# Side-chain substitutions in a minibinder for a cyclic nucleotide-binding domain

The starting design is an 81-residue minibinder that meets its target through an N-terminal loop and two helices. The target is a cyclic nucleotide-binding domain-containing protein from Actinomycetota, possibly just one domain of it.

Target sequence: MRIKKEIGHSLVKALGSVPGFSSLDDRDLLQIVGVSMNLHWPTGGVVFTEGATAEGLYIVLSGCVRILVGPRDGETEVASIGPGEFFGELSLLEDRTHSKNARATEDSELMILPKEAFRRLLDADAVLAKHFSEKVEERLHENQARRTAGA

Starting binder: MEFTETSNLPELIELVLERFEEILSQGASEEAIEEFKEFLREQIDAMDEKEEMLKRRGLDVSDVKAFKRILERMLEFLESL

Computed backbone of the complex, before any changes:
């Protein structure tokens, strides 16, 4: 039997464990839950594709998502995103369409934090904004290194 | 369909009701009541945003609308104090 009180705390606890979100209090975390959708993808499900509009920040609650580029010799994995991690931030912060594909490699539950809500959160929390800026730089550097490998 | 919604509204409903009952049962301070009213306003705005996101994905919005009405009634009650 599910205990409703404990269910309410599980999403807040999961969000609080996301790097950069640990500084948010329960009220802010509940606001994020309120504006977000929880979606489930089966194994192999396509989360987004190159060229699609960036709609939000994806947070993995369970499962695993591969970030892929290609199709030059088939898709090449550039990242694997697991529980407590996020993805999709590059396109949001650069205000452009997705440059990569994202696909679930197992049954996955994701929370999608809408683009405008994410931007308001970053505008309000400089520590969080710094965290995401650093993560974006790291991932952009890794992507460029992979694209020029073998050139 | 490549995804299904697993809805987070049941969790939100439970948390909001728990907090509301605490406000009612403990003779909460004016500051606690005002803080909860602000939280309710934030959640009402969040339901508007969630409704828009669900609509764009072609998903049902009836539960979000119902929850928003519950939040509005809570806020109206607290404002009448």
């Amino acid at each position: 039997m599910r205990i409703k009180k404990e269910i309410g705390h599980s999403l807040v606890k999961a969000l609080g464990s996301v790097p950069g979100f640990s500084s948010l209090d329960d009220r802010d975390l509940l606001q994020i839950v309120g504006v977000s959708m929880n979606l489930h993808w089966p194994t192999g499900g396509v989360v987004f594709t190159e060229g699609a509009t960036a709609e939000g920040l994806y947070i993995v609650l369970s499962g695993c998502v591969r970030i892929l580029v290609g199709p030059r010799d088939g898709e090449t994995e550039v990242a694997s995103i697991g529980p407590g991690e996020f993805f999709g931030e590059l396109s949001l912060l650069e205000d452009r369409t997705h440059s990569k594909n994202a696909r679930a490699t197992e049954d996955s539950e994701l929370m999608i934090l809408p683009k405008e809500a994410f931007r308001r959160l970053l505008d309000a929390d400089a520590v969080l904004a710094k965290h995401f800026s650093e993560k974006v730089e790291e991932r952009l550097h890794e992507n460029q290194a992979r694209r020029t490998a073998g050139a | 369909m490549e995804f299904t919604e697993t809805s987070n509204l049941p969790e939100l409903i439970e948390l909001v009701l728990e907090r509301f009952e605490e406000i009612l049962s403990q003779g909460a301070s004016e500051e606690a009541i005002e803080e909860f009213k602000e939280f309710l306003r934030e959640q009402i705005d969040a339901m508007d945003e969630k409704e828009e996101m669900l609509k764009r994905r072609g998903l049902d919005v009836s539960d979000v609308k119902a929850f928003k009405r519950i939040l509005e009634r809570m806020l109206e009650f607290l404002e009448s104090l």

The binder's loop runs along a target strand, forming backbone hydrogen bonds with Asn38 and His40. Its helices cover the target's Leu30 through Met37, and the second forms salt bridges with the target's Arg27, Glu55 and Arg120.

All structures here are computed, and so is every verdict on whether binding rises, falls or holds. Each candidate is made from and compared with the reference, the best design so far.

## F3Y + E11F + M53E

What happens with two new aromatics and an acid?

Result: The candidate is far less likely to bind, by the model. Originally, binder Phe3 lies on the target's Leu39 and Trp41, Glu11 on its Gly8 and Leu11, and Met53 on its Met37 and Pro114. No reliable pose emerges, so the cause stays unresolved.

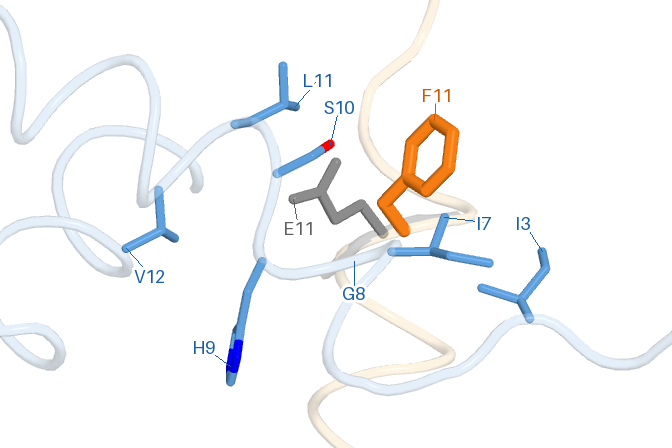
E11F near target Gly8 and Leu11, with the old side chain gray, the new one orange and target residues blue. Here and below, any dashes link polar atoms that lie close in one sampled model; the text goes by what most predictions agree on, which may be fewer bonds.

## E11L

Can leucine replace the binder's Glu11?

Result: Predicted binding is about unchanged. Leucine gives up a hydrogen bond to the target's Leu11 backbone and packs against its Gly8, Leu30 and Val33. The pose shifts and the salt bridge to target Arg27 disappears, perhaps offsetting the new packing.

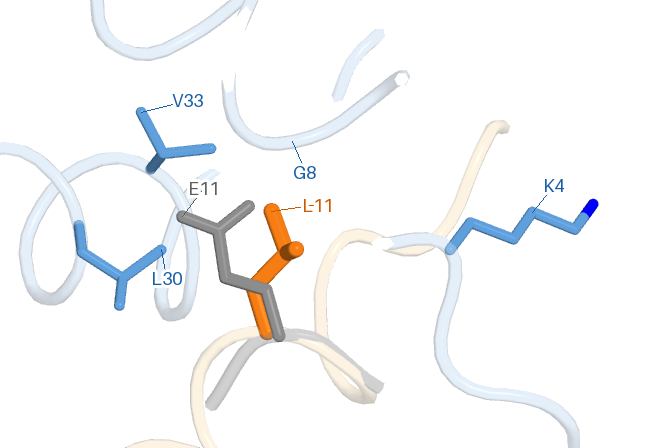
E11L with target Gly8, Leu30 and Val33, the old binder overlaid on the new pose.

## K50N

How does a shorter polar side chain fare at binder position 50?

Result: K50N is predicted to impair binding. Lys50 hydrogen-bonds to the backbone of target Gly34 and Ser36. Asparagine may lack the reach and charge for this, though the candidate has no dependable pose to confirm it.

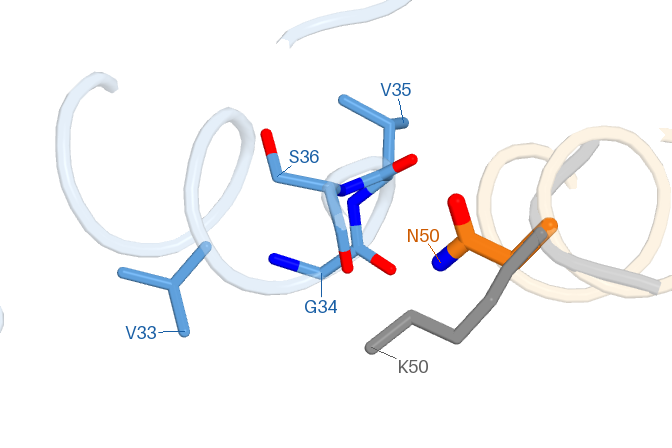
K50N beside target Val33 through Ser36, shown in the earlier design's pose.

## E11I + E49L

What if two binder glutamates become hydrophobic?

Result: The candidate is roughly level by the score. Ile11 still touches target Leu11, without the hydrogen bond, while Leu49 trades the salt bridge with target Arg120 for packing on Val35. The starting design remains the reference.

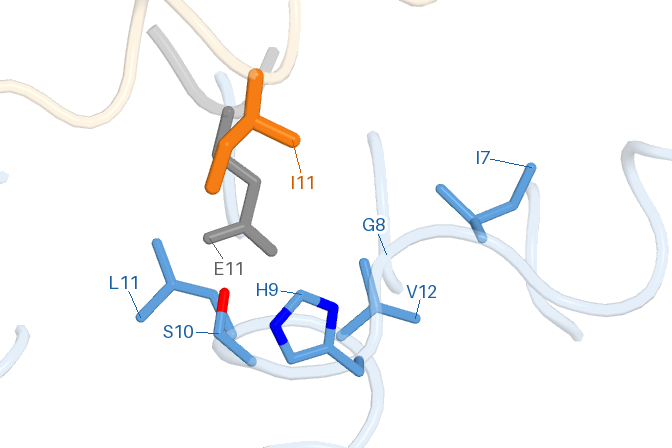
E11I alongside target Ile7 through Val12.

## R57W

How does tryptophan compare with the binder's Arg57?

Result: R57W is predicted to improve binding and becomes the reference. Arginine lies on target Met37 and Leu39 and pairs with Glu55; tryptophan packs against all three. Its broad ring probably covers this largely nonpolar patch well enough to outweigh the lost salt bridge.

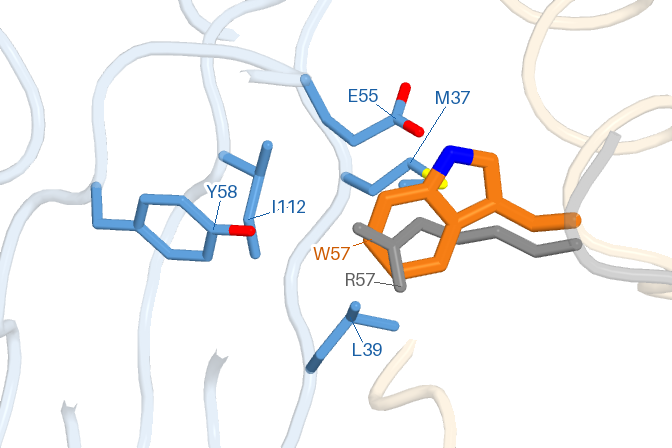
R57W among target Met37, Leu39, Glu55 and Tyr58.

## F3L

Does binder position 3 need its ring?

Result: This candidate is expected to be a weaker binder. Phenylalanine spans the target's Leu39 and Trp41, whereas leucine reaches only Trp41. Staying hydrophobic seems insufficient without the reach to cover both.

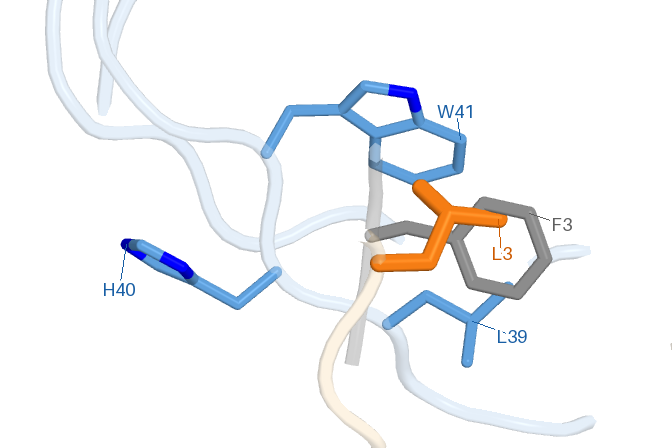
F3L next to target Leu39, His40 and Trp41.

## E11S + L12H + E42Y

What follows from serine and histidine in the first helix and tyrosine in the second?

Result: The combination is far inferior by the score. Binder Ser11 turns toward target Lys4 and Gly8, and His12 loses leucine's contact with target Val33. Tyr42 leaves target Arg27 for Val35, Ala117 and Arg120. Polar histidine may suit a hydrophobic patch poorly, but its effect is not isolated.

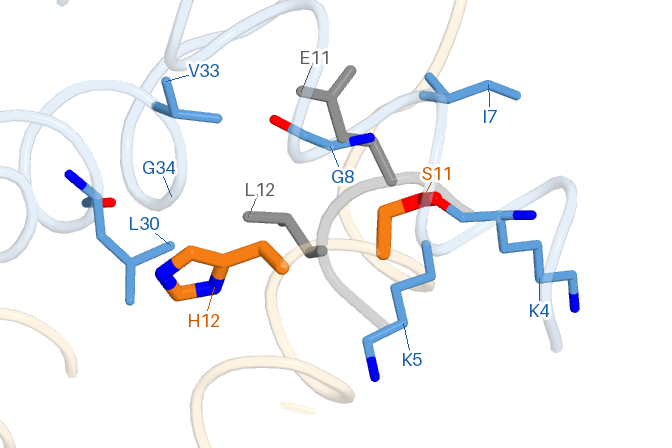
E11S and L12H with target Lys4, Gly8, Leu30, Val33 and Gly34.

## F39Y + M47L + L54M

Do conservative substitutions along the second helix matter?

Result: Modelled binding stays about the same. Binder Tyr39 contacts target Gln31 instead of Leu30, Leu47 only grazes Gly34 where methionine packed, and Met54 keeps the contact with Met37. The set is not carried forward.

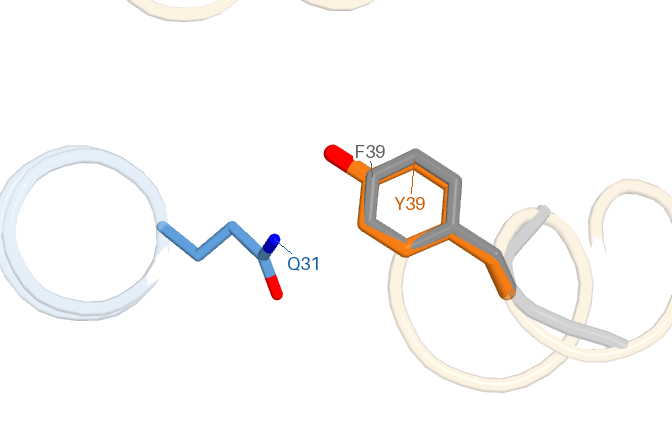
F39Y beside target Gln31, the old binder overlaid on the new pose.

## F3M + E42Y

What about methionine in the loop with tyrosine at 42?

Result: The candidate is about as likely to bind as the reference, by the model. Flexible Met3 still spans target Leu39 and Trp41. Tyr42 gives up the Arg27 salt bridge but packs on target Val35 and Arg120 and hydrogen-bonds to Ala117's backbone. Binder Glu35 takes over the pairing with Arg27, possibly compensating.

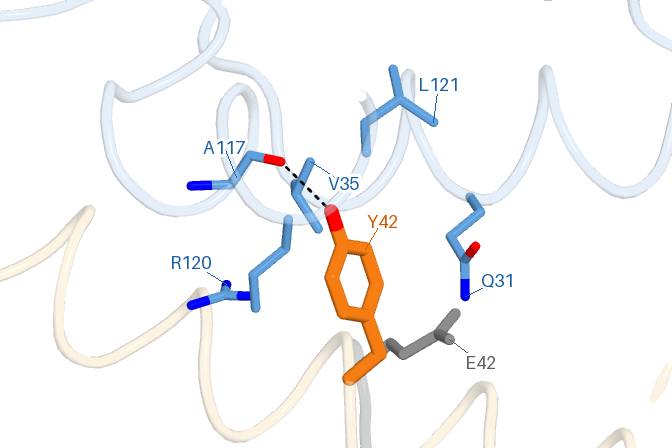
E42Y with target Gln31, Val35, Ala117 and Arg120, the old binder overlaid on the new pose.

## K50H

Can histidine do the job of the binder's Lys50?

Result: By the model, K50H is less likely to bind. Histidine packs on target Val35 through Met37 and hydrogen-bonds to Val35's backbone, but loses the bonds to Gly34 and Ser36. Together with K50N, this suggests that lysine's long, amine-tipped chain fits those backbone oxygens especially well.

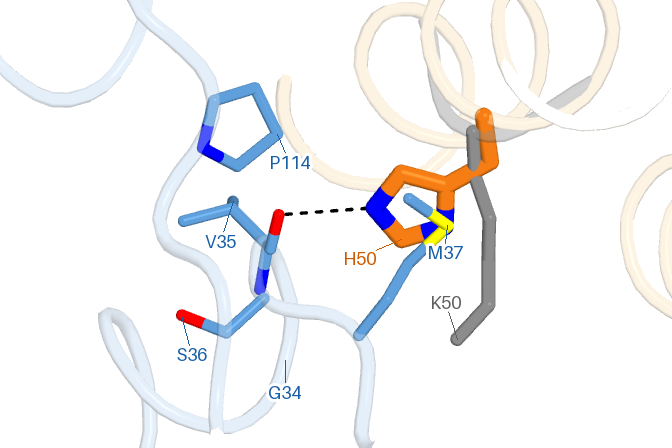
K50H near target Gly34 through Met37, the old binder overlaid on the new pose.

## F3N + T6Y + K50Y

What do two loop substitutions and a tyrosine at 50 bring?

Result: A much weaker binder is expected, and the model settles on no trustworthy pose. The candidate removes Phe3's ring, Thr6's hydroxyl near target Glu109, and Lys50's amine. Earlier losses at binder positions 3 and 50 make those plausible causes, though none is isolated here.

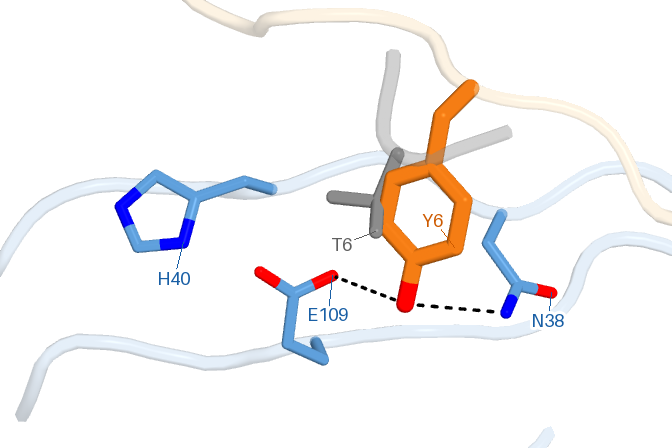
T6Y beside target Asn38, His40 and Glu109.

## F3R + N8L

What if binder position 3 gains a charge and position 8 turns nonpolar?

Result: The pair is predicted to impair binding. Arg3 touches target Trp41 but misses Leu39. Leu8 packs on the target's Leu11, Val33 and Asn38, yet its side chain cannot replace asparagine's hydrogen bonds to the Val33 and Ser36 backbone. Either loss could contribute.

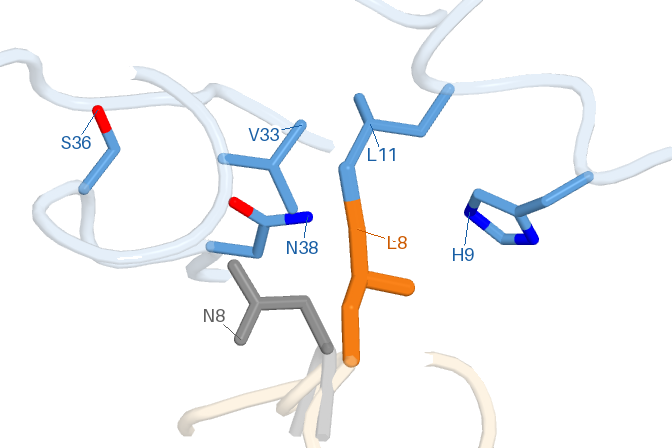
N8L among target Leu11, Val33, Ser36 and Asn38.

## L12A

How much does the bulk of binder Leu12 matter?

Result: L12A is inferior by the score. Leucine covers target Leu30, Val33 and Gly34, while alanine merely brushes Gly34. The methyl group probably leaves this hydrophobic patch underfilled.

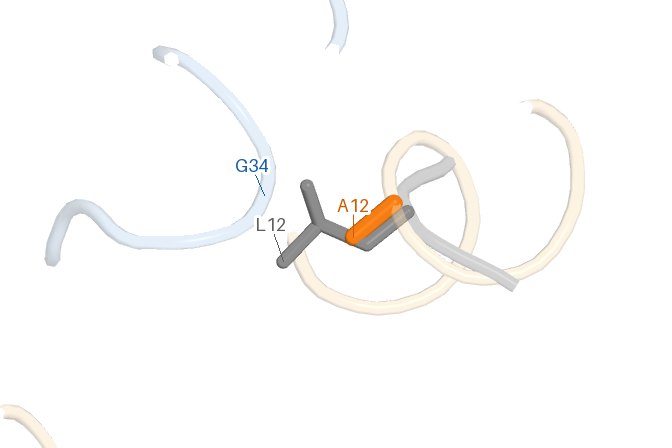
L12A beside target Gly34, the old binder overlaid on the new pose.

## E2S + Q43H

What do serine near the N-terminus and histidine at 43 change?

Result: This candidate is less likely to bind, by the model. Binder Ser2 loses glutamate's packing and backbone hydrogen bond at target Val46. His43 packs on target Gln31, which glutamine only skimmed. The lost loop contact may be responsible, but the two are not tested separately.

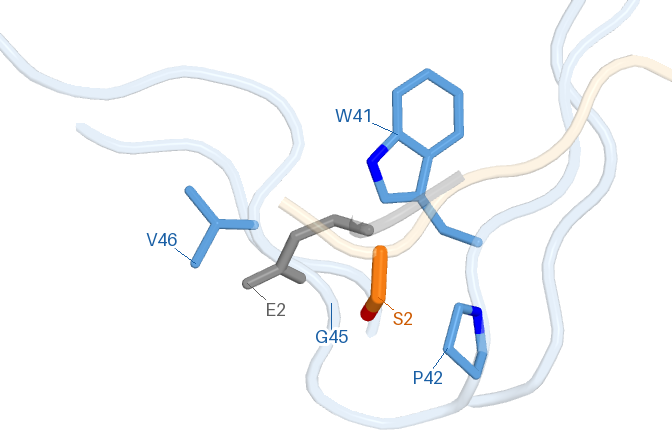
E2S near target Trp41, Pro42 and Val46.

## T6V + L15Y

How do valine in the loop and tyrosine in the first helix fare?

Result: The pair is predicted to improve binding greatly and becomes the reference. Binder Val6 loses the hydrogen bond to target Glu109 but keeps its backbone pairing with Asn38 and now packs on it. Binder Asn8 also hydrogen-bonds to Asn38. Tyr15 retains target Leu30 while leaving Gly8 and His9. Valine's preference for extended backbones may help, but the contacts neither explain so large a gain nor divide the credit.

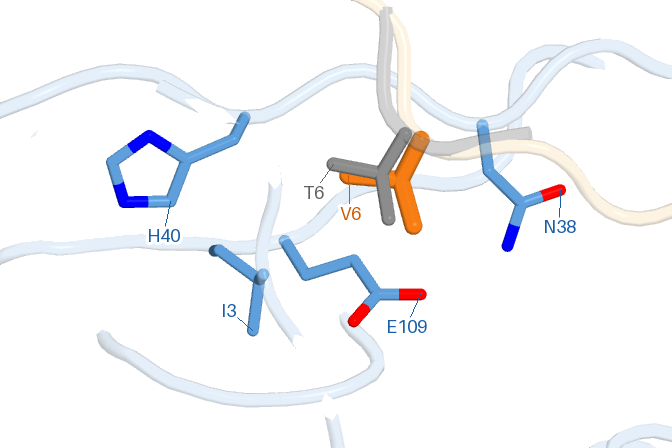
T6V with target Asn38, His40 and Glu109.

## F3Y + E11V + L54H

What happens with tyrosine at 3, valine at 11 and histidine at 54?

Result: The candidate is expected to be a stronger binder, and all three substitutions are kept. Tyr3 preserves packing on target Leu39 and Trp41, and His54 on Met37. Val11 swaps glutamate's hydrogen bonds at target Ser10 and Leu11 for packing on Leu11. Binder Val6 and Leu59 gain contacts with target Glu109 and Leu39, respectively. No substitution earns individual credit, but F3Y, also in the first candidate, is tolerated in this setting.

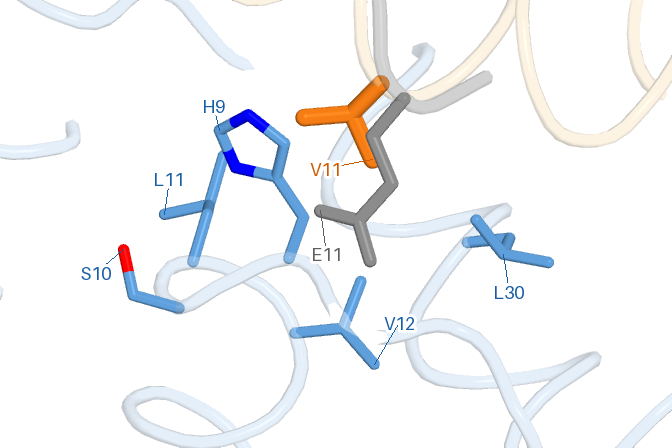
E11V beside target His9 through Val12 and Leu30.

## The final design

The last candidate is the best overall, carrying F3Y + T6V + E11V + L15Y + L54H + R57W. It is far superior to the start by the score, with a confidently predicted interface.

Final binder: MEYTEVSNLPVLIEYVLERFEEILSQGASEEAIEEFKEFLREQIDAMDEKEEMHKRWGLDVSDVKAFKRILERMLEFLESL

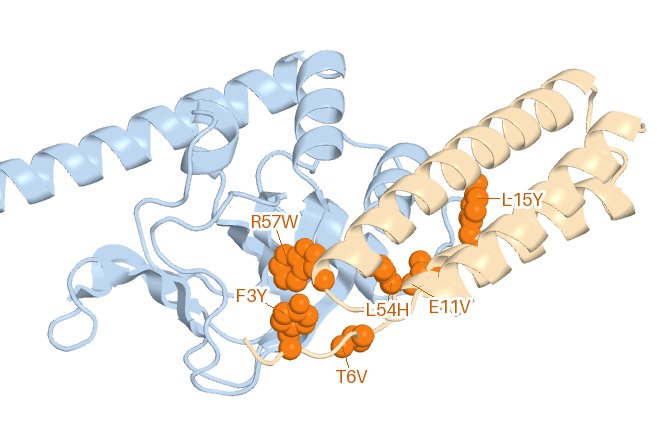
The final complex, with the target pale blue, the binder pale orange and side chains changed from the start as orange spheres.

## What this target wants

The predictions favor broad side chains over the target's strands: tryptophan at binder position 57 on Met37 and Leu39, and a residue at 3 that spans Leu39 and Trp41, such as phenylalanine or tyrosine. Between these contacts and the first helix, binder positions 4 and 6 pair with the target backbone.

On the target's helix, they favor Leu12's hydrophobic bulk against Leu30, Val33 and Gly34, with Lys50, and probably Asn8, hydrogen-bonding to the nearby backbone. Val6 and Tyr15 are supported as a pair. Binder position 11 accepts aliphatic residues, and the salt bridges from 42 and 49 appear replaceable, at least in the combinations tried.

The predictions argue against replacing Lys50, shrinking Leu12 or losing position 3's reach to target Leu39.